# Nanobody design against a Lachnospiraceae PadR family transcriptional regulator

Target sequence: MELKDKFRKGLMDMLVLKVLSRKDSYAYQIAQTLENVSQNAVTFAVPSMYPLLNRLQRQGFVSSYFLDDPKHRERVYYHIEPAGREQLDLLTEAYSKVKNGVEAILNYSISDMDE

Starting nanobody, numbered sequentially along the chain: QVQLQESGGGLVAAGGSLRLSCAASGNTSRIAAMGWYRQAPGKERELVASITIYDDINYADSVKGRFTISRDNAKNTVYLAMASLKPEDTAVYYCAARYLMTGGDIYGSAERNRYWGQGTQVTVSS

Backbone model:
Amino acid sequence: MELKDKFRKGLMDMLVLKVLSRKDSYAYQIAQTLENVSQNAVTFAVPSMYPLLNRLQRQGFVSSYFLDDPKHRERVYYHIEPAGREQLDLLTEAYSKVKNGVEAILNYSISDMDE
Amino acid sequence: QVQLQESGGGLVAAGGSLRLSCAASGNTSRIAAMGWYRQAPGKERELVASITIYDDINYADSVKGRFTISRDNAKNTVYLAMASLKPEDTAVYYCAARYLMTGGDIYGSAERNRYWGQGTQVTVSS
């Protein structure tokens, strides 16, 4: 497991819900958006996305529907539900607190030396 | 379930215009997307245009630039404005809707998750 994989593990629910909060998307679009916006810091194999999406749907955070596209036969799009938007807010708040705390600790030795 | 009612079909000369309407009624709160399909005699039904609740729109290449899909969310109505009509646009046009799948919903195929209207005839004379 690469070092960046260790850091992003446990964040994927938040990141996937964030992508879906912008617009309904299918699994490949979600993976591609994560990679593009993060400049490849966040990568996720599309087959591994399906267990995560299925769990989010069972939990009531997302729903799905088939959408026809003239260039492709059928794709399953995911839609964030009101409960998913609430979960995203909770996850984002928790992440922000931990991120700020980690940054304060990492910067401590420089700024808090009194001598 | 949802009921879909199309209107606005008819006979029109080549180069002319028509505007199709599709009103949805019944259980409309779970509609995620609507679209228009058409079926010419002896051919399979094909997608013409689709629109999602976020206004994401797709068109078949054969109608791009000539047809415009739009929706009125307050009235649960989808429109297809057809301009520069050609004889090959002659078909029965069907409105279709897609429902959201939630929790433990199970569908055997994509066609079981698609609800159809009765269709409206569009005939374009040469």

All structures and binding effects described here were predicted by computation, not measured.

## Round 1: G103→H

Binder G103, in CDR3, made a backbone hydrogen bond to Q57 on a target helix. Replacing it with histidine left computed binding about level, and it was not kept. H103 lay against target R58 instead, perhaps trading one modest contact for another.

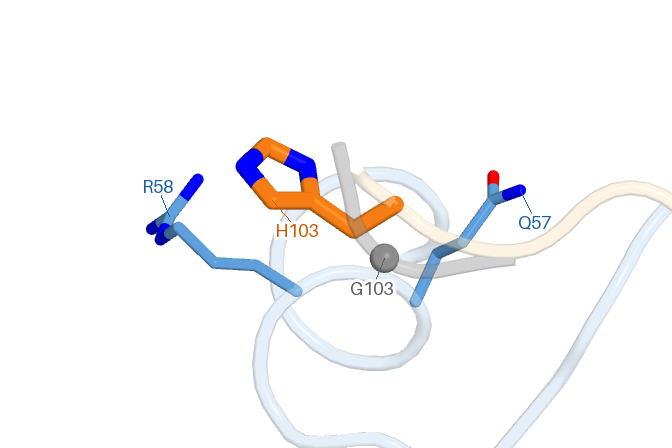
G103→H near target Q57 and R58, with the old side chain gray, the new one orange and target residues blue. The close-ups each come from a single predicted structure, whose polar contacts are dashed; some don't hold up in repeat predictions, and the text doesn't count them.

## Round 2: R30→H

In CDR1, binder R30 formed a salt bridge with target E81. The mutation was predicted to be harmful and was dropped. Histidine, shorter and mostly uncharged, made no lasting contact, suggesting that the charge pair mattered.

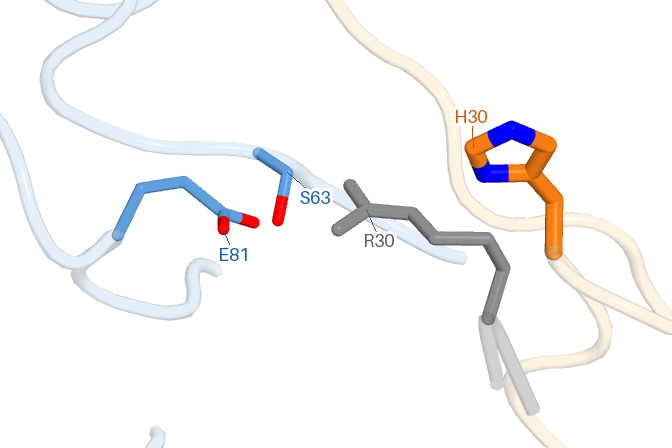
R30→H with target S63 and E81.

## Round 3: N58→H/G103→S

Binder N58, in CDR2, only grazed target residues L67 to P70, while G103 bonded to target Q57. The pair scored level with the baseline, which stayed. H58 rested on target D69, but S103 hardly reached Q57 and binder L100 left target S63, so small gains and losses may have cancelled.

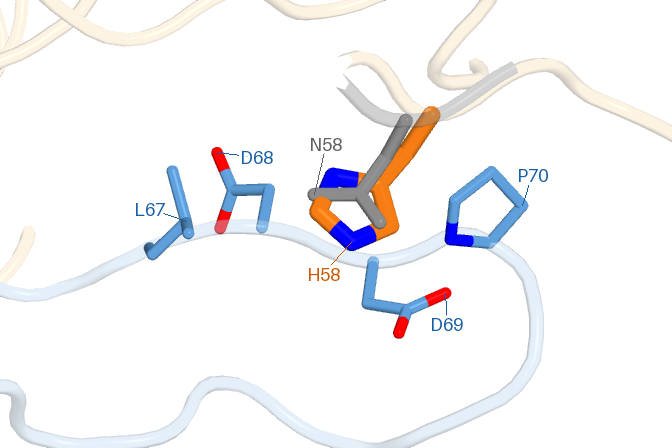
N58→H beside target L67, D68, D69 and P70.

## Round 4: T102→I/G103→L

These CDR3 neighbors contacted target S63 and Q57, respectively. The variant was far less likely to bind, by the model, and was discarded. No reliable pose emerged. Two bulky hydrophobic residues may have suited this polar patch poorly, but neither was tested alone.

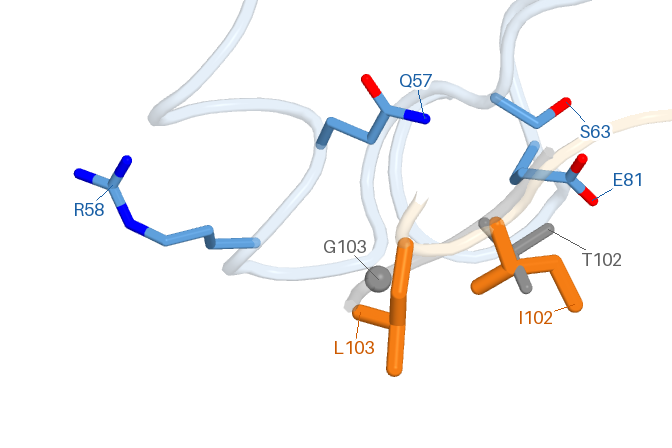
T102→I/G103→L with target Q57, R58, S63 and E81.

## Round 5: Y54→D/R98→V

Binder Y54, in CDR2, lay against target D24 and H79 and hydrogen-bonded to H79. R98, in CDR3, touched target F66 and formed salt bridges with D68 and E74. Together the mutations were expected to enhance affinity, and they entered the baseline.

The contacts did not explain the gain. D54 sat near the like-charged target D24, and V98 only brushed target Y65 and F66, although binder T102 gained a backbone hydrogen bond to target Q57. Neither mutation could be credited separately.

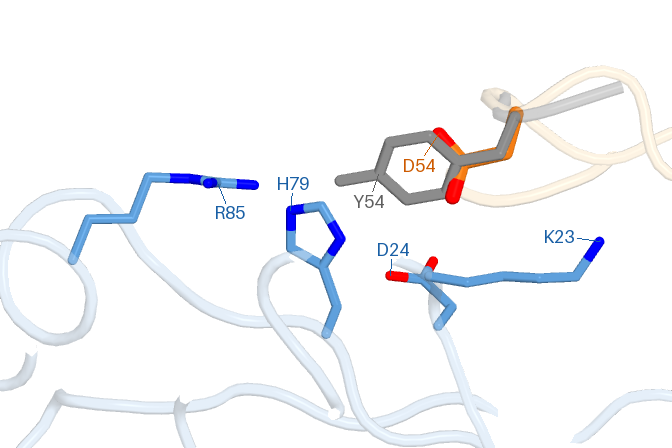
Y54→D among target K23, D24, H79 and R85.

## Round 6: R30→P/A32→L

In CDR1, R30 paired with target E81 and A32 sat against target Y65. Computed binding went down sharply, so the baseline stood. P30 lost the salt bridge, L32 contacted target Y65 and H79, and the pose shifted, breaking the hydrogen bond from binder Y37 to target D68. The missing arginine probably contributed, and proline's rigidity or leucine's bulk may have displaced the loop.

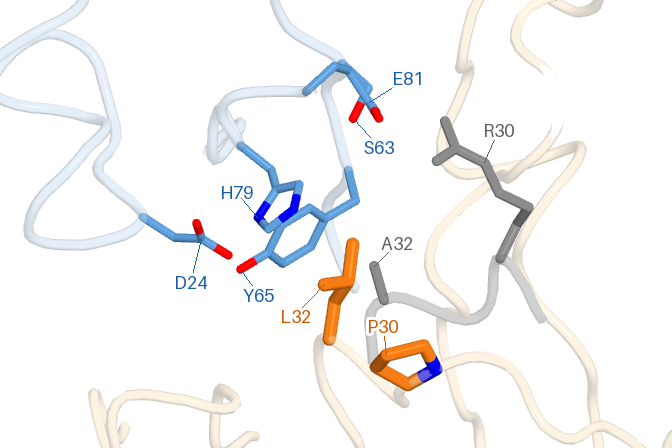
R30→P/A32→L with target D24, S63, Y65, H79 and E81.

## Round 7: G103→D

Binder G103 shared a backbone-to-backbone hydrogen bond with target Q57. Aspartate was predicted to be harmless but no help, and was not adopted. It scarcely touched Q57, suggesting that the bond was dispensable.

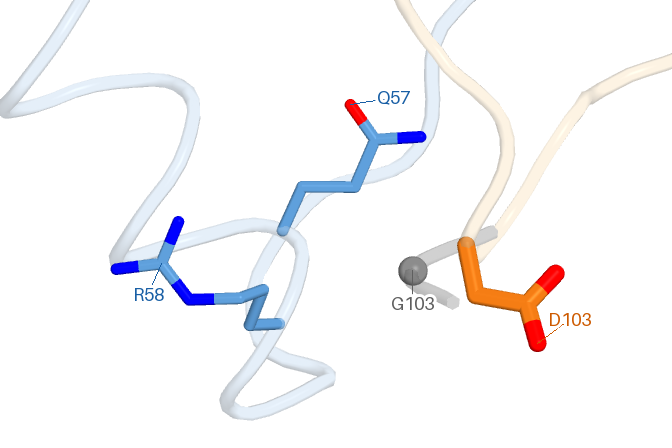
G103→D near target Q57 and R58.

## Round 8: N113→Y

In this baseline, CDR3 residue N113 had no persistent target contact. The variant scored about the same and was set aside. Binder I106 gained contact with target Q57, but the tyrosine itself found no partner, which probably explained the small effect.

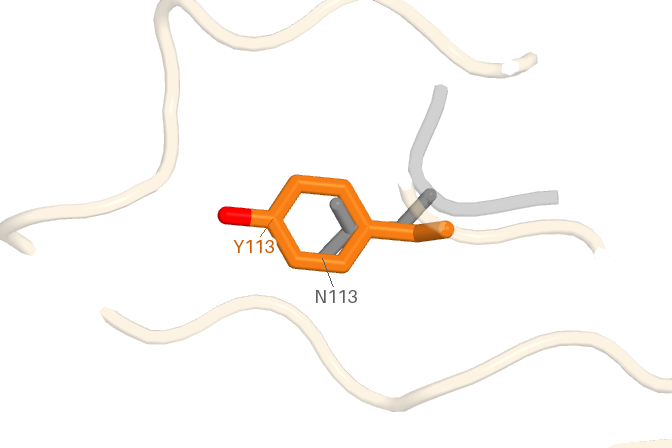
N113→Y, with no target residue close enough to draw.

## Round 9: N58→R

Binder N58 now rested on target P70. With arginine there, computed binding hardly moved, and the baseline was retained. R58 lay against target L67, formed a salt bridge with D69 and hydrogen-bonded to Y77. Binder D56 lost its salt bridge to target K23, possibly offsetting those gains.

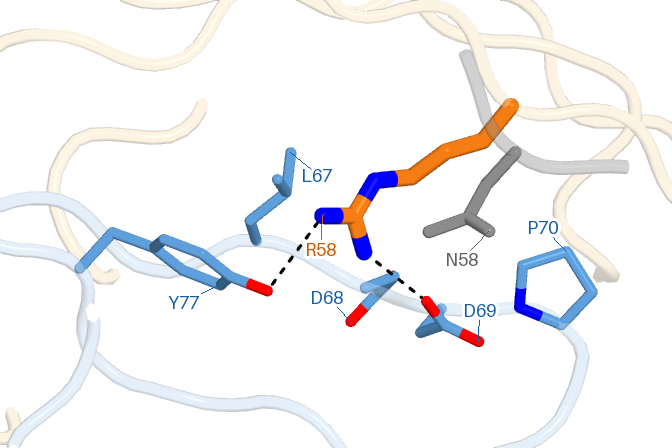
N58→R with target L67, D68, D69, P70 and Y77.

## Round 10: R30→H/Y99→N

Binder R30 held the salt bridge to target E81, while Y99, in CDR3, only skimmed target S64 and Y65. The pair was expected to reduce affinity greatly and was rejected. The model could not place the nanobody with confidence. R30→H alone had cost less on the starting design, so Y99 may have helped support the shape of CDR3.

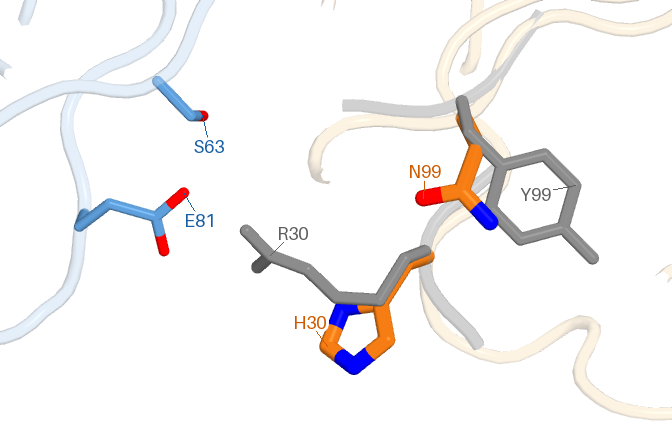
R30→H/Y99→N laid onto the baseline's pose, with target S63 and E81.

## Round 11: A33→V/G103→D

Binder A33, in CDR1, barely reached target L67, and G103 made its backbone bond to target Q57. This variant scored above the baseline and replaced it. V33 packed against Y65 and L67 on the target strand, and binder T52 gained contact with both. D103 only grazed Q57, and binder R114 lost its salt bridge to target D68.

Since G103→D alone had been neutral on the same baseline, valine was the likely source of the gain, its branched side chain filling hydrophobic space that alanine left open.

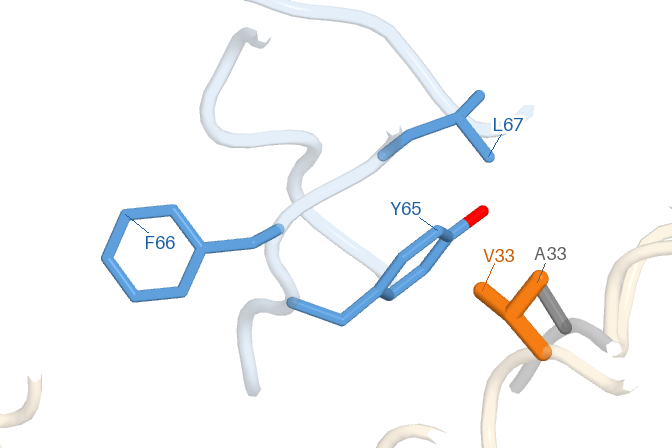
A33→V beside target Y65, F66 and L67.

## Round 12: N58→V/S109→N

Binder N58 lightly touched target L67 and P70, as CDR3 residue S109 did target F66. The variant was about as likely to bind, by the model, and was not kept. V58 met target D69 and P70, but binder L47 lost both. N109 made no steady contact, and binder R112 replaced A110 against target F66 while pairing with E74. Contacts seemed mainly to have been redistributed.

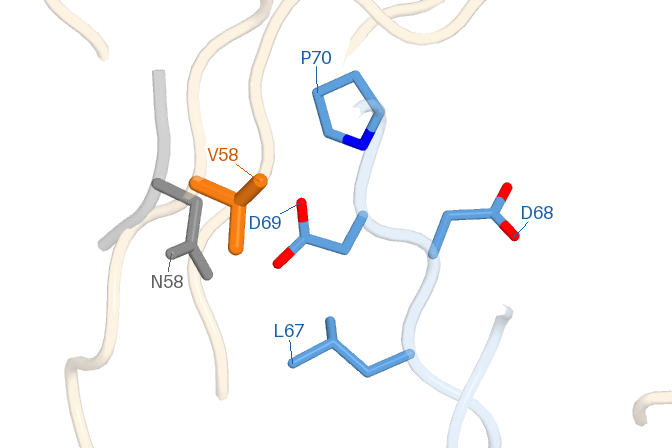
N58→V with target L67, D68, D69 and P70.

## Round 13: Y59→F/R114→Q

Binder Y59, in CDR2, grazed target P70, and R114, in CDR3, formed a salt bridge with target E74. The pair scored below the baseline and was dropped. F59 still grazed P70, while neutral Q114 lost contact. Binder R112 picked up salt bridges to target D68 and E74, but binder T52 and I53 left target Y65. The lost R114 charge or the looser packing could have been responsible.

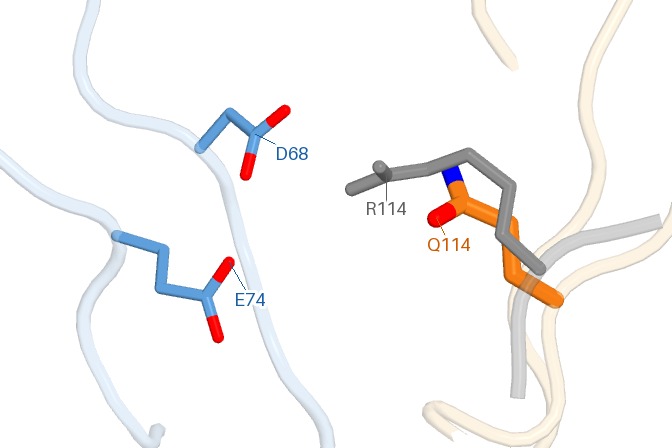
R114→Q with target D68 and E74.

## Round 14: V33→P/N58→L

Binder V33 packed against target Y65 and L67, while N58 just brushed target L67 and P70. Computed binding went down, and neither mutation was kept. P33 preserved valine's partners and L58 touched target D69, but binder T52 and I53 again left Y65. Position 58 had tolerated other residues, so proline's backbone constraint was the likelier cause, though it was not isolated.

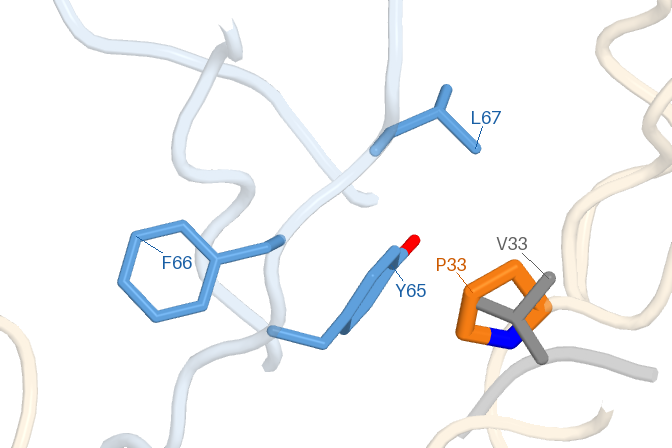
V33→P beside target Y65, F66 and L67.

## Round 15: N58→R

Binder N58 had only marginal contact with target L67 and P70. On the baseline carrying V33 and D103, arginine was predicted to be helpful and was carried forward. R58 again contacted target L67, D69 and Y77, its long stem suiting the leucine and its charged tip the aspartate and tyrosine hydroxyl. Unlike in round 9, no contact was lost elsewhere, which may explain the different outcome.

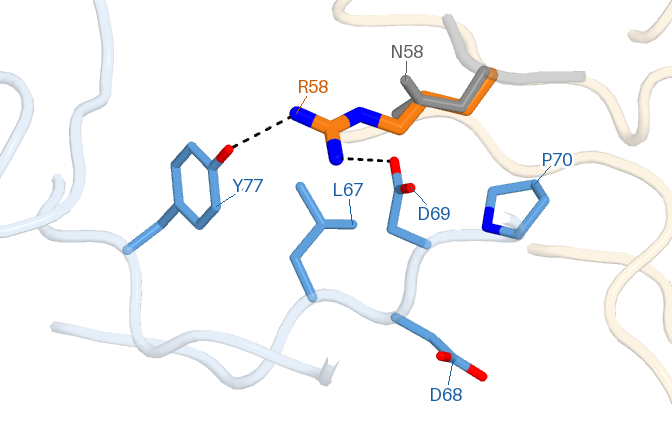
N58→R with target L67, D68, D69, P70 and Y77.

## Round 16: D54→G/I106→G

Binder D54 lay against target K23 and D24 and hydrogen-bonded to the D24 backbone, despite the like charge. I106, in CDR3, scarcely touched target N54. The mutations were expected to reduce affinity and were discarded. G54 retained only a backbone bond to D24, G106 brushed target F66, and binder L100 left target S63 and H79. The glycines may have cost packing and loosened their loops.

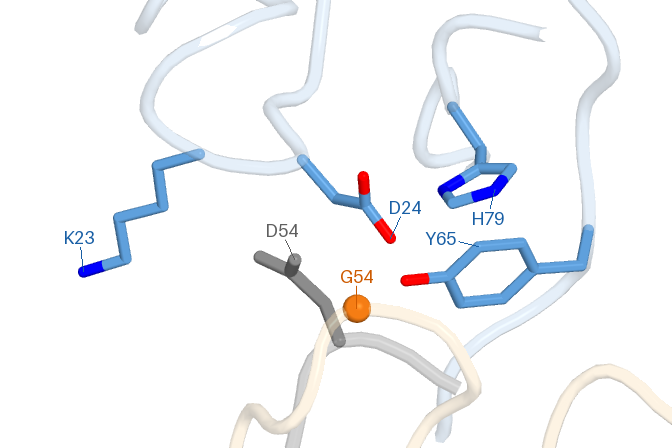
D54→G with target K23, D24, Y65 and H79.

## Round 17: D103→G/I106→R

Binder D103 and I106 only skimmed target Q57 and N54, respectively. Computed binding was essentially unchanged, so the baseline stayed. G103 grazed target Q57 and R58, and R106 found no stable partner, consistent with both positions being peripheral.

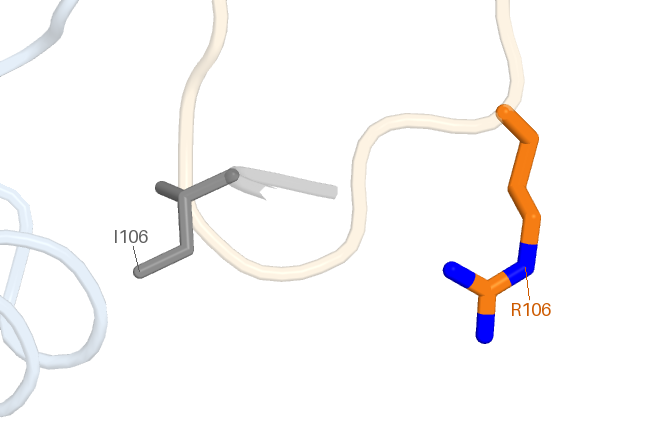
I106→R, with the old binder laid onto the new pose and no target residue close enough to draw.

## Final design

The best design came from round 15 and carried A33→V/Y54→D/N58→R/R98→V/G103→D. It was far more likely to bind than the starting nanobody, by the model, and its interface was predicted with confidence.

Final sequence: QVQLQESGGGLVAAGGSLRLSCAASGNTSRIAVMGWYRQAPGKERELVASITIDDDIRYADSVKGRFTISRDNAKNTVYLAMASLKPEDTAVYYCAAVYLMTDGDIYGSAERNRYWGQGTQVTVSS

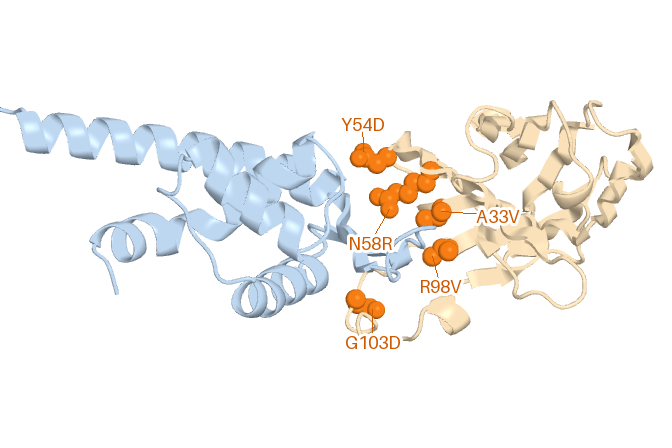
The final complex, with the target pale blue, the binder pale orange and side chains that differ from the start as orange spheres.

## What the target wants

The predictions favored close packing along the target strand from S63 to L67. Binder A32, V33, T52, I53, L100 and M101 surrounded target Y65, and M101 also bonded to the backbone of target S64. A small branched hydrophobic residue appeared to suit position 33.

Around that patch, the predictions favored arginines facing the target's acids: binder R30 with E81, R58 with D69 once V33 and D103 were present, and probably R114 with E74. Framework Y37 and L47 held the target's D68–P70 loop. Aspartate at 54 and valine at 98 were favored as a pair, so not every salt bridge needed preserving, and position 103 accepted several polar residues.

The predictions argued against replacing R30. More tentatively, because the mutations came in pairs, they disfavored prolines in CDR1, extra bulk at 32, hydrophobic bulk across 102 and 103, glycines at 54 and 106, and the loss of Y99.